# Side-chain swaps in a nanobody against a hemoglobin-like flavoprotein

The target is a hemoglobin-like flavoprotein from *Sinimarinibacterium flocculans*, possibly one domain of it: MNAEQIRLVRETWKLILPMRAAVAELFYSKLFELEPRLRPLFKSDLERQGEKLIAMLDAAVRGLDHPHVLGPALKDLGQRHVRYGASENDYGTVAVSLLWTLEQSLGAAFTVDARRAWTEAYATIVAMMHSR

The starting nanobody, numbered sequentially along the chain: EVQLLESGGGLVQPGGSLRLSCAASGRTFSILTMAWFRQAPGKERELVSEIGLAGRADYADSVKGRFTISRDNSKNTLYLQMNSLKPEDTAVYYCNALGVEGLIAVEYWGQGTLVTVSS

The predicted pose of the binder on its target:
Amino acid sequence: MNAEQIRLVRETWKLILPMRAAVAELFYSKLFELEPRLRPLFKSDLERQGEKLIAMLDAAVRGLDHPHVLGPALKDLGQRHVRYGASENDYGTVAVSLLWTLEQSLGAAFTVDARRAWTEAYATIVAMMHSR
Amino acid sequence: EVQLLESGGGLVQPGGSLRLSCAASGRTFSILTMAWFRQAPGKERELVSEIGLAGRADYADSVKGRFTISRDNSKNTLYLQMNSLKPEDTAVYYCNALGVEGLIAVEYWGQGTLVTVSS
Repeated sequence: MNAEQIRLVRETWKLILPMRAAVAELFYSKLFELEPRLRPLFKSDLERQGEKLIAMLDAAVRGLDHPHVLGPALKDLGQRHVRYGASENDYGTVAVSLLWTLEQSLGAAFTVDARRAWTEAYATIVAMMHSR
Repeated sequence: EVQLLESGGGLVQPGGSLRLSCAASGRTFSILTMAWFRQAPGKERELVSEIGLAGRADYADSVKGRFTISRDNSKNTLYLQMNSLKPEDTAVYYCNALGVEGLIAVEYWGQGTLVTVSS
């Protein structure tokens, strides 16, 4: 990711934060629509899971240009995701749900450049979860 | 891996219409964003239109109001309805998809379909 893409992700993320609870709910609703078999893997309260998701994304977005600072924490999350039975193919379904949710939530603020920046951000975040 | 195949190009008179299609095959569940690009002879490839997963479309100013992008996620097919065609629209049109493959972002390109707008 270049510096402009990181800036776009951070700016659009700031628009998401005030509505984070609704965004998290929308994300899980779309995720389970796309892949109903994932619902049992998220056995805890979805509100609590949504709070954890938002906190993880906030940390990851803040660390996009400093992967050495946040890599260990994100790597641990990635290992727990695999331990819960999610496959690497499930990252594609997660990416679809996330990008769809951002499009719905941001409307006109989700420009062509912002969509492409968030696609790269997702790939960077997932790579940090699996780095050593 | 994703493969993209364009169709629907051809020769058309000014003011005419064409509908382009792009069939995606392979691991299509990982496709996030689809787009049409075009390249006229001697020019750089330019974005014509892009469409997101929820159907939000964006257009280059030069085609706004004349072109309509759409996608059918169930058939993994991208369309471009081109109306009121002008000689300036003459180009090779490329299907583009942005997606994820494992842990990396991947950009996929079709081989292109020629559109010629000529009297």

All structures and effects on binding described here come from computation, and none was measured.

## 1. What does L103Y do?

The binder's L103, in CDR3, packs against the target's V126 and H130. With tyrosine there, predicted binding is stronger, and this becomes the working design. Y103 also reaches the target's A127, while the binder's A105 meets T119. The larger ring probably covers more helix surface.

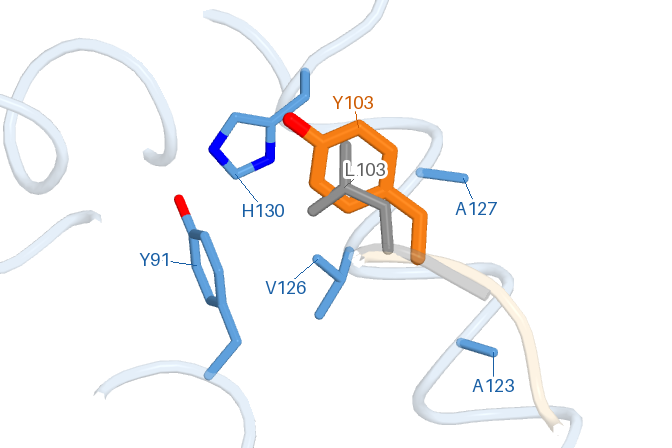
L103Y beside Y91, V126, A127 and H130, with the old side chain gray, the new one orange and target residues blue. These views use one predicted model apiece and draw its polar contacts as dashes; some don't hold up in repeat predictions, and the text doesn't count them.

## 2. How does G52A + Y103L fare?

G52, in CDR2, grazes the target's E103 and R115, and Y103 covers V126, A127 and H130. The pair ranks far worse, with no reliable pose. Since this is simply the starting sequence with A52, the alanine is implicated: even a methyl group may not fit.

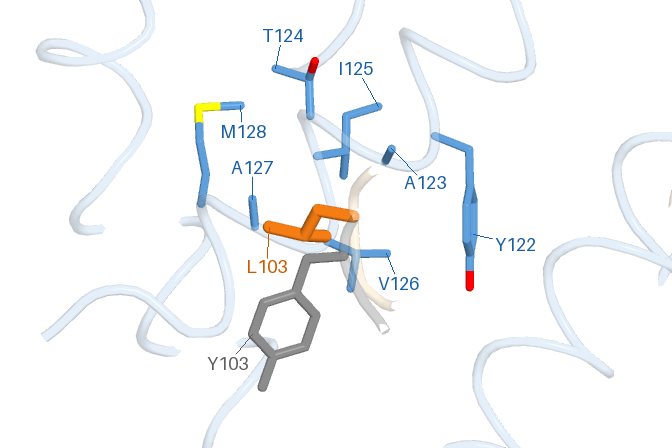
Y103L overlaid on the earlier pose, near target A123, V126 and A127.

## 3. What about L98R + E101D?

In CDR3, L98 rests on the target's R116 and T119, while E101 has no lasting contact. Binding is predicted to suffer greatly, and the model cannot place the nanobody with confidence. R98 may repel R116, though neither swap is tested alone.

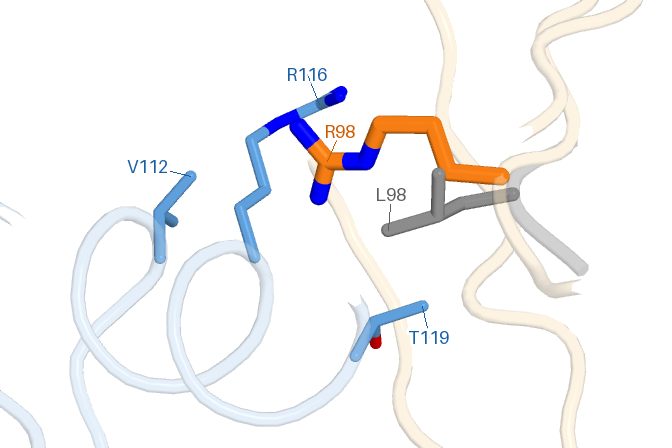
L98R overlaid on the earlier pose, near target V112, R116 and T119.

## 4. What follows from E50Y?

E50, in CDR2, touches the target's V112 and forms a salt bridge with R115. The tyrosine variant is far less likely to bind, by the model, and has no dependable pose. Lost charge pairing, added bulk or both could be responsible.

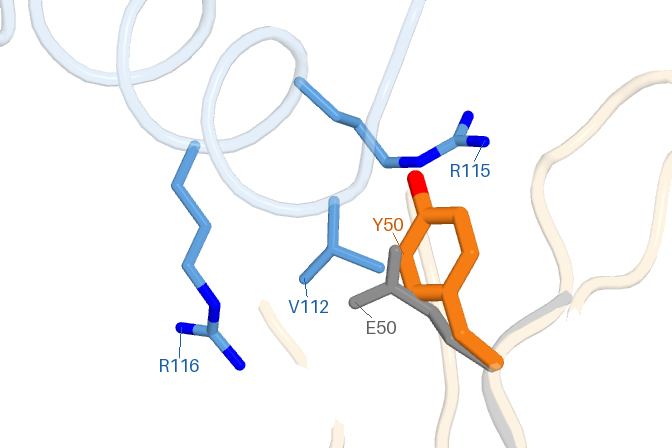
E50Y overlaid on the earlier pose, near target V112, R115 and R116.

## 5. Does I104L matter?

I104, in CDR3, only brushes the target's A123. Predicted binding is about the same, so the working design keeps isoleucine. Leucine brushes A123 too, suggesting that branching matters little at such a marginal contact.

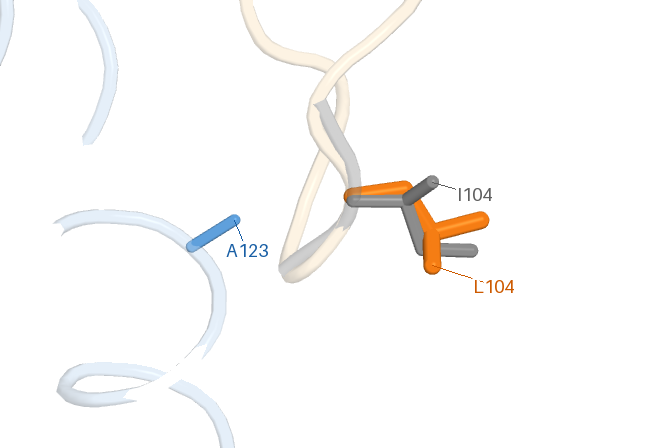
I104L beside target A123.

## 6. What happens with G52K?

The binder's G52 lies just within reach of the target's E103 and R115. Lysine ranks far worse and yields no trustworthy pose. It could in principle pair with E103, but it probably lacks room and may repel R115.

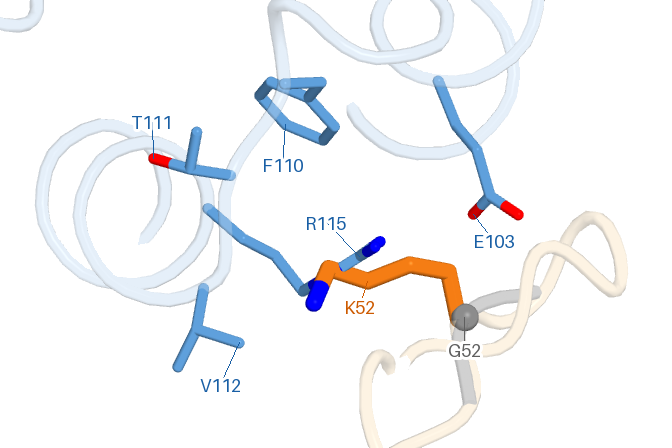
G52K overlaid on the earlier pose, near target E103, V112 and R115.

## 7. How does L53W + R56L compare?

In CDR2, L53 packs against the target's V96, L99 and W100, and R56 against E103, G107 and A108. Both make backbone hydrogen bonds with E103. Predicted binding is much weaker, and the placement is uncertain. Tryptophan may overfill the hydrophobic patch, or leucine may suit the polar site poorly.

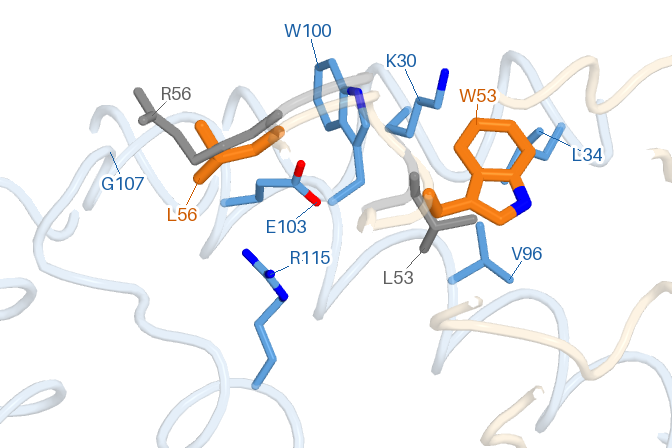
L53W + R56L near target V96, W100, E103 and G107.

## 8. And G52Q + D58E?

G52 skims the target's E103 and R115, while D58, also in CDR2, lies against V112. The pair is predicted to impair binding severely, leaving no convincing pose. Crowding at 52 would fit the earlier results, but the longer acid at 58 may contribute.

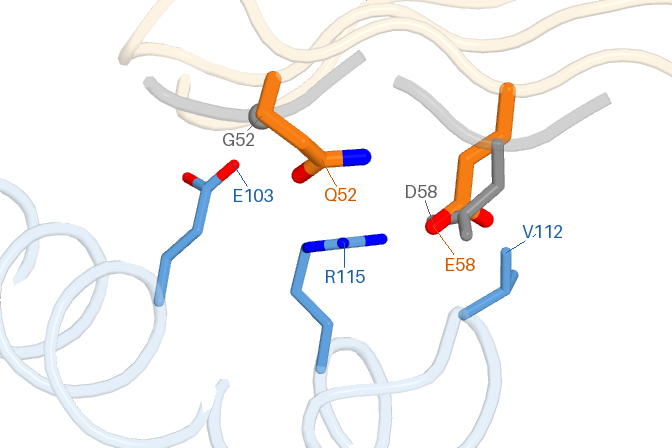
G52Q + D58E near target E103, V112 and R115.

## 9. What does V100Y change?

V100, in CDR3, lightly touches the target's G92, A95, T119 and Y122. Tyrosine ranks worse, and no pose is well supported. The space among these helix residues may be too small for a ring.

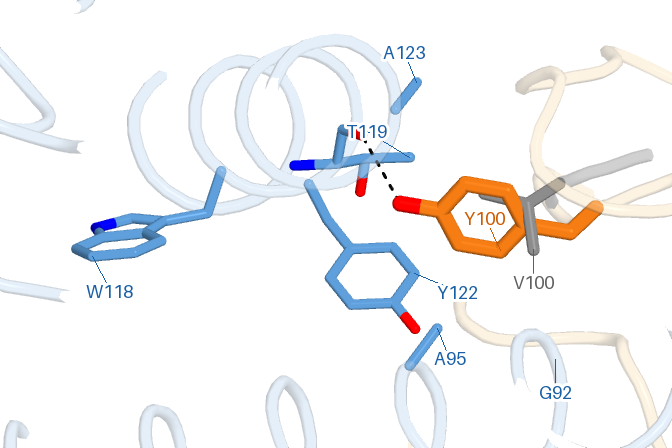
V100Y among target G92, A95, T119 and Y122.

## 10. What comes of L98Y?

The binder's L98 sits against the target's R116 and T119. Tyrosine is predicted to improve binding greatly and joins the working design. Y98 keeps those partners and adds R115, plausibly because aromatic rings pack well against arginine.

Other contacts shift too. The binder's V100 settles onto A95 and Y122, and in CDR1, I31 meets V96 while L32 leaves A95, V96 and L99.

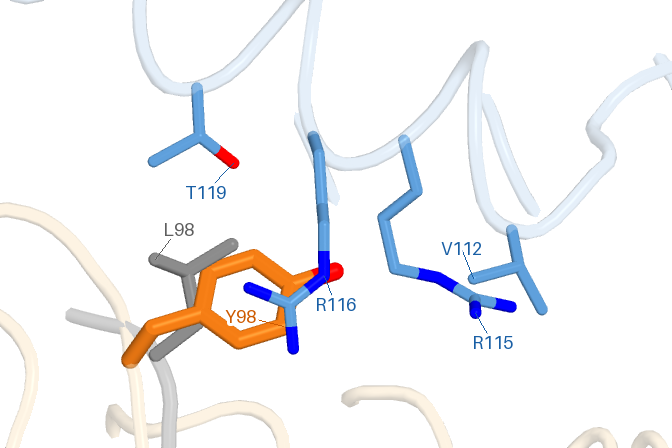
L98Y beside target R115, R116 and T119.

## 11. How does A54V + Y103P fare?

A54, in CDR2, packs against the target's W100, E103 and Q104, with a backbone hydrogen bond to E103. Y103 now spans E88, Y91, V126 and H130. The variant ranks far worse. V54 keeps alanine's contacts, but the binder's G55 loses its backbone bond to E103, and P103 reaches only V126 and A127. Either loss could explain the drop.

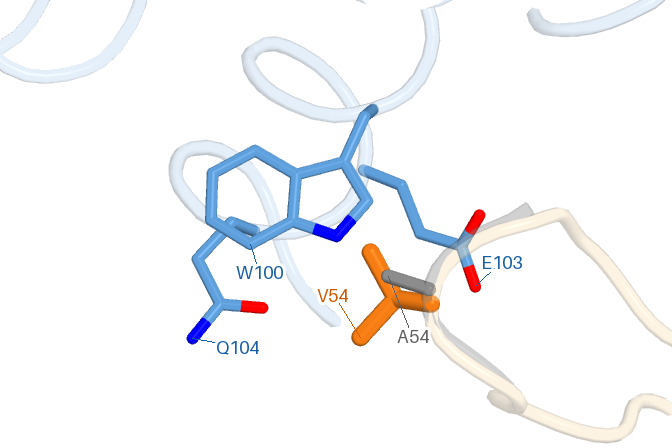
A54V beside target W100, E103 and Q104.

## 12. What about T33N + V100G?

T33, in CDR1, touches the target's R115, and V100 rests on A95 and Y122. By the model, the pair is much less likely to bind, and its pose is unresolved. Glycine removes a packing side chain and may loosen the loop, though asparagine could share the blame.

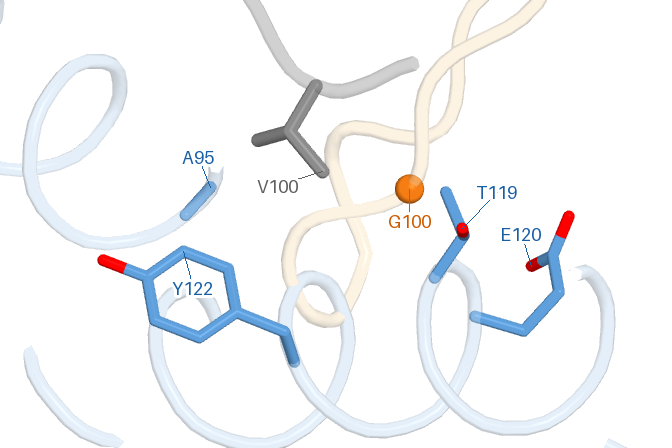
V100G overlaid on the earlier pose, near target A95, T119 and Y122.

## 13. What does T33I + I104R do?

The binder's T33 lies against R115, and I104 makes only glancing contact with A123. Predicted binding is stronger, and both swaps enter the working design. The new residues keep the same partners, so the contacts do not explain the gain, and neither swap can be credited alone.

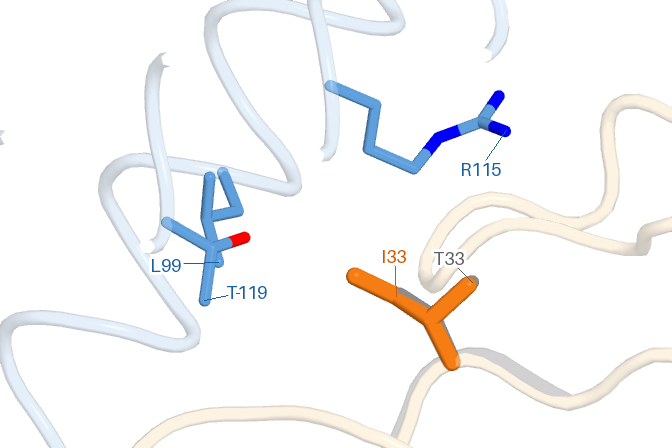
T33I near target L99, R115 and T119.

## 14. What follows from R56E?

The binder's R56 packs against E103 and G107 and makes a backbone hydrogen bond with E103. Reversing its charge is predicted to impair binding. E56 keeps the bond but loses G107 and brings a negative charge close to the target's E103, where repulsion is likely.

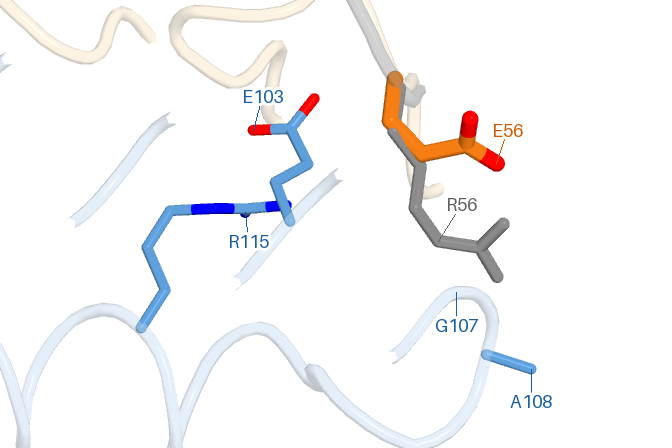
R56E near target E103, G107, A108 and R115.

## 15. How does G99S + G102R compare?

In CDR3, G99 grazes the target's T119, and G102 skims E88, Y91, G92 and V126. The pair ranks worse. S99 still only grazes T119, while R102 packs against E88. The binder's Y103 trades Y91 for A127, and A105 meets E120. Replacing the flexible glycines may shift the loop unfavorably.

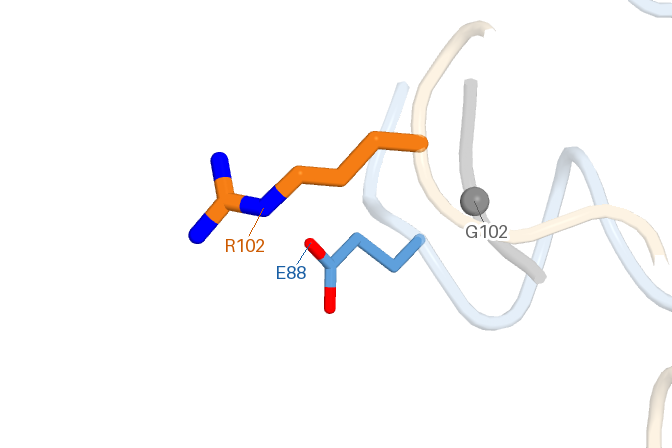
G102R beside target E88.

## 16. What happens with Y98R + Y103L?

Y98 rests on the target's R116 and T119, and Y103 on E88, Y91, V126 and H130. Predicted binding is far weaker, with no credible pose. Both tyrosines helped individually, so losing them probably costs packing, and R98 again puts positive charge near R116.

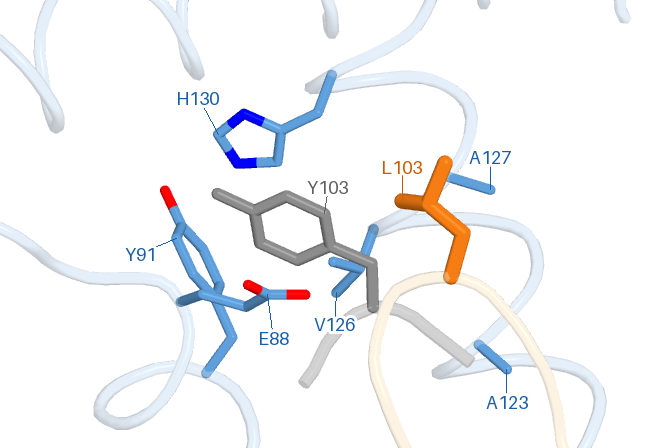
Y103L overlaid on the earlier pose, near target E88, Y91, V126 and H130.

## 17. What does G52L + E107Y change?

G52 sits at the edge of the target's E103 and R115, while E107, in CDR3, forms a salt bridge with R116. The variant ranks far worse. L52 packs against E103 and R115, but the binder's L53 and A54 lose their backbone bonds to E103, and I33 leaves R115. Y107 gives up the salt bridge to pack against and hydrogen-bond with E120. Leucine may wedge CDR2 away, though the lost charge pair could matter too.

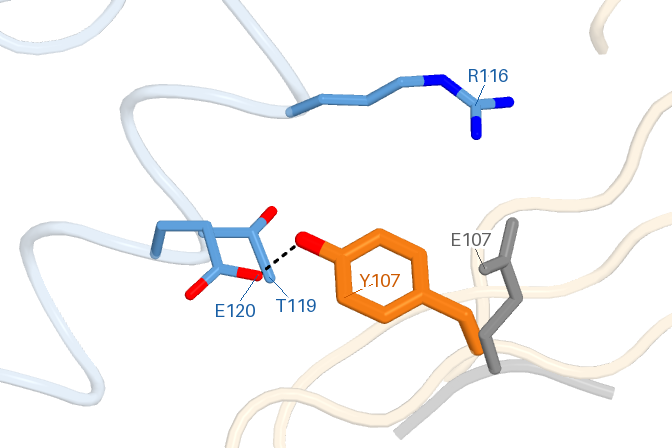
E107Y near target R116, T119 and E120.

## Which design leads, and what does this target want?

The best is design 13, carrying T33I + L98Y + Y103 in place of L103 + I104R. It ranks far better than the start, and its modelled interface is confident.

Its sequence: EVQLLESGGGLVQPGGSLRLSCAASGRTFSILIMAWFRQAPGKERELVSEIGLAGRADYADSVKGRFTISRDNSKNTLYLQMNSLKPEDTAVYYCNAYGVEGYRAVEYWGQGTLVTVSS

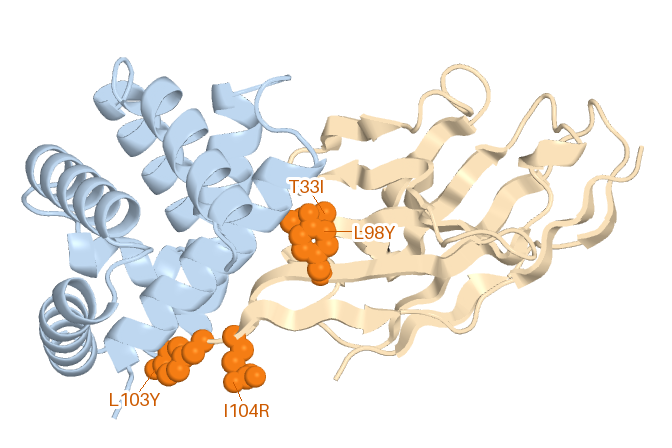
The final complex, with the target pale blue, the binder pale orange and side chains that differ from the start as orange spheres.

The predictions favor tyrosine at binder positions 98, against R116 and T119, and 103, across E88, Y91, V126 and H130. Modest hydrophobic side chains supply further packing: I31 on V96, L47 on V112, L53 on V96 and L99, and V100 on A95 and Y122. I33 and R104 are supported only as a pair.

The favored design also meets the target's arginines with acids, E50 and D58 at R115 and E107 at R116. Binder residues 53 to 56 hold the target's E103 through backbone hydrogen bonds, an arrangement that seems to need glycine at 52.

The predictions argue against any side chain tried at 52, tyrosine at 50 or 100, and glutamate at 56. Arginine at 98, proline at 103 and replacing the glycines at 99 and 102 also look unfavorable, though these appear only in paired swaps.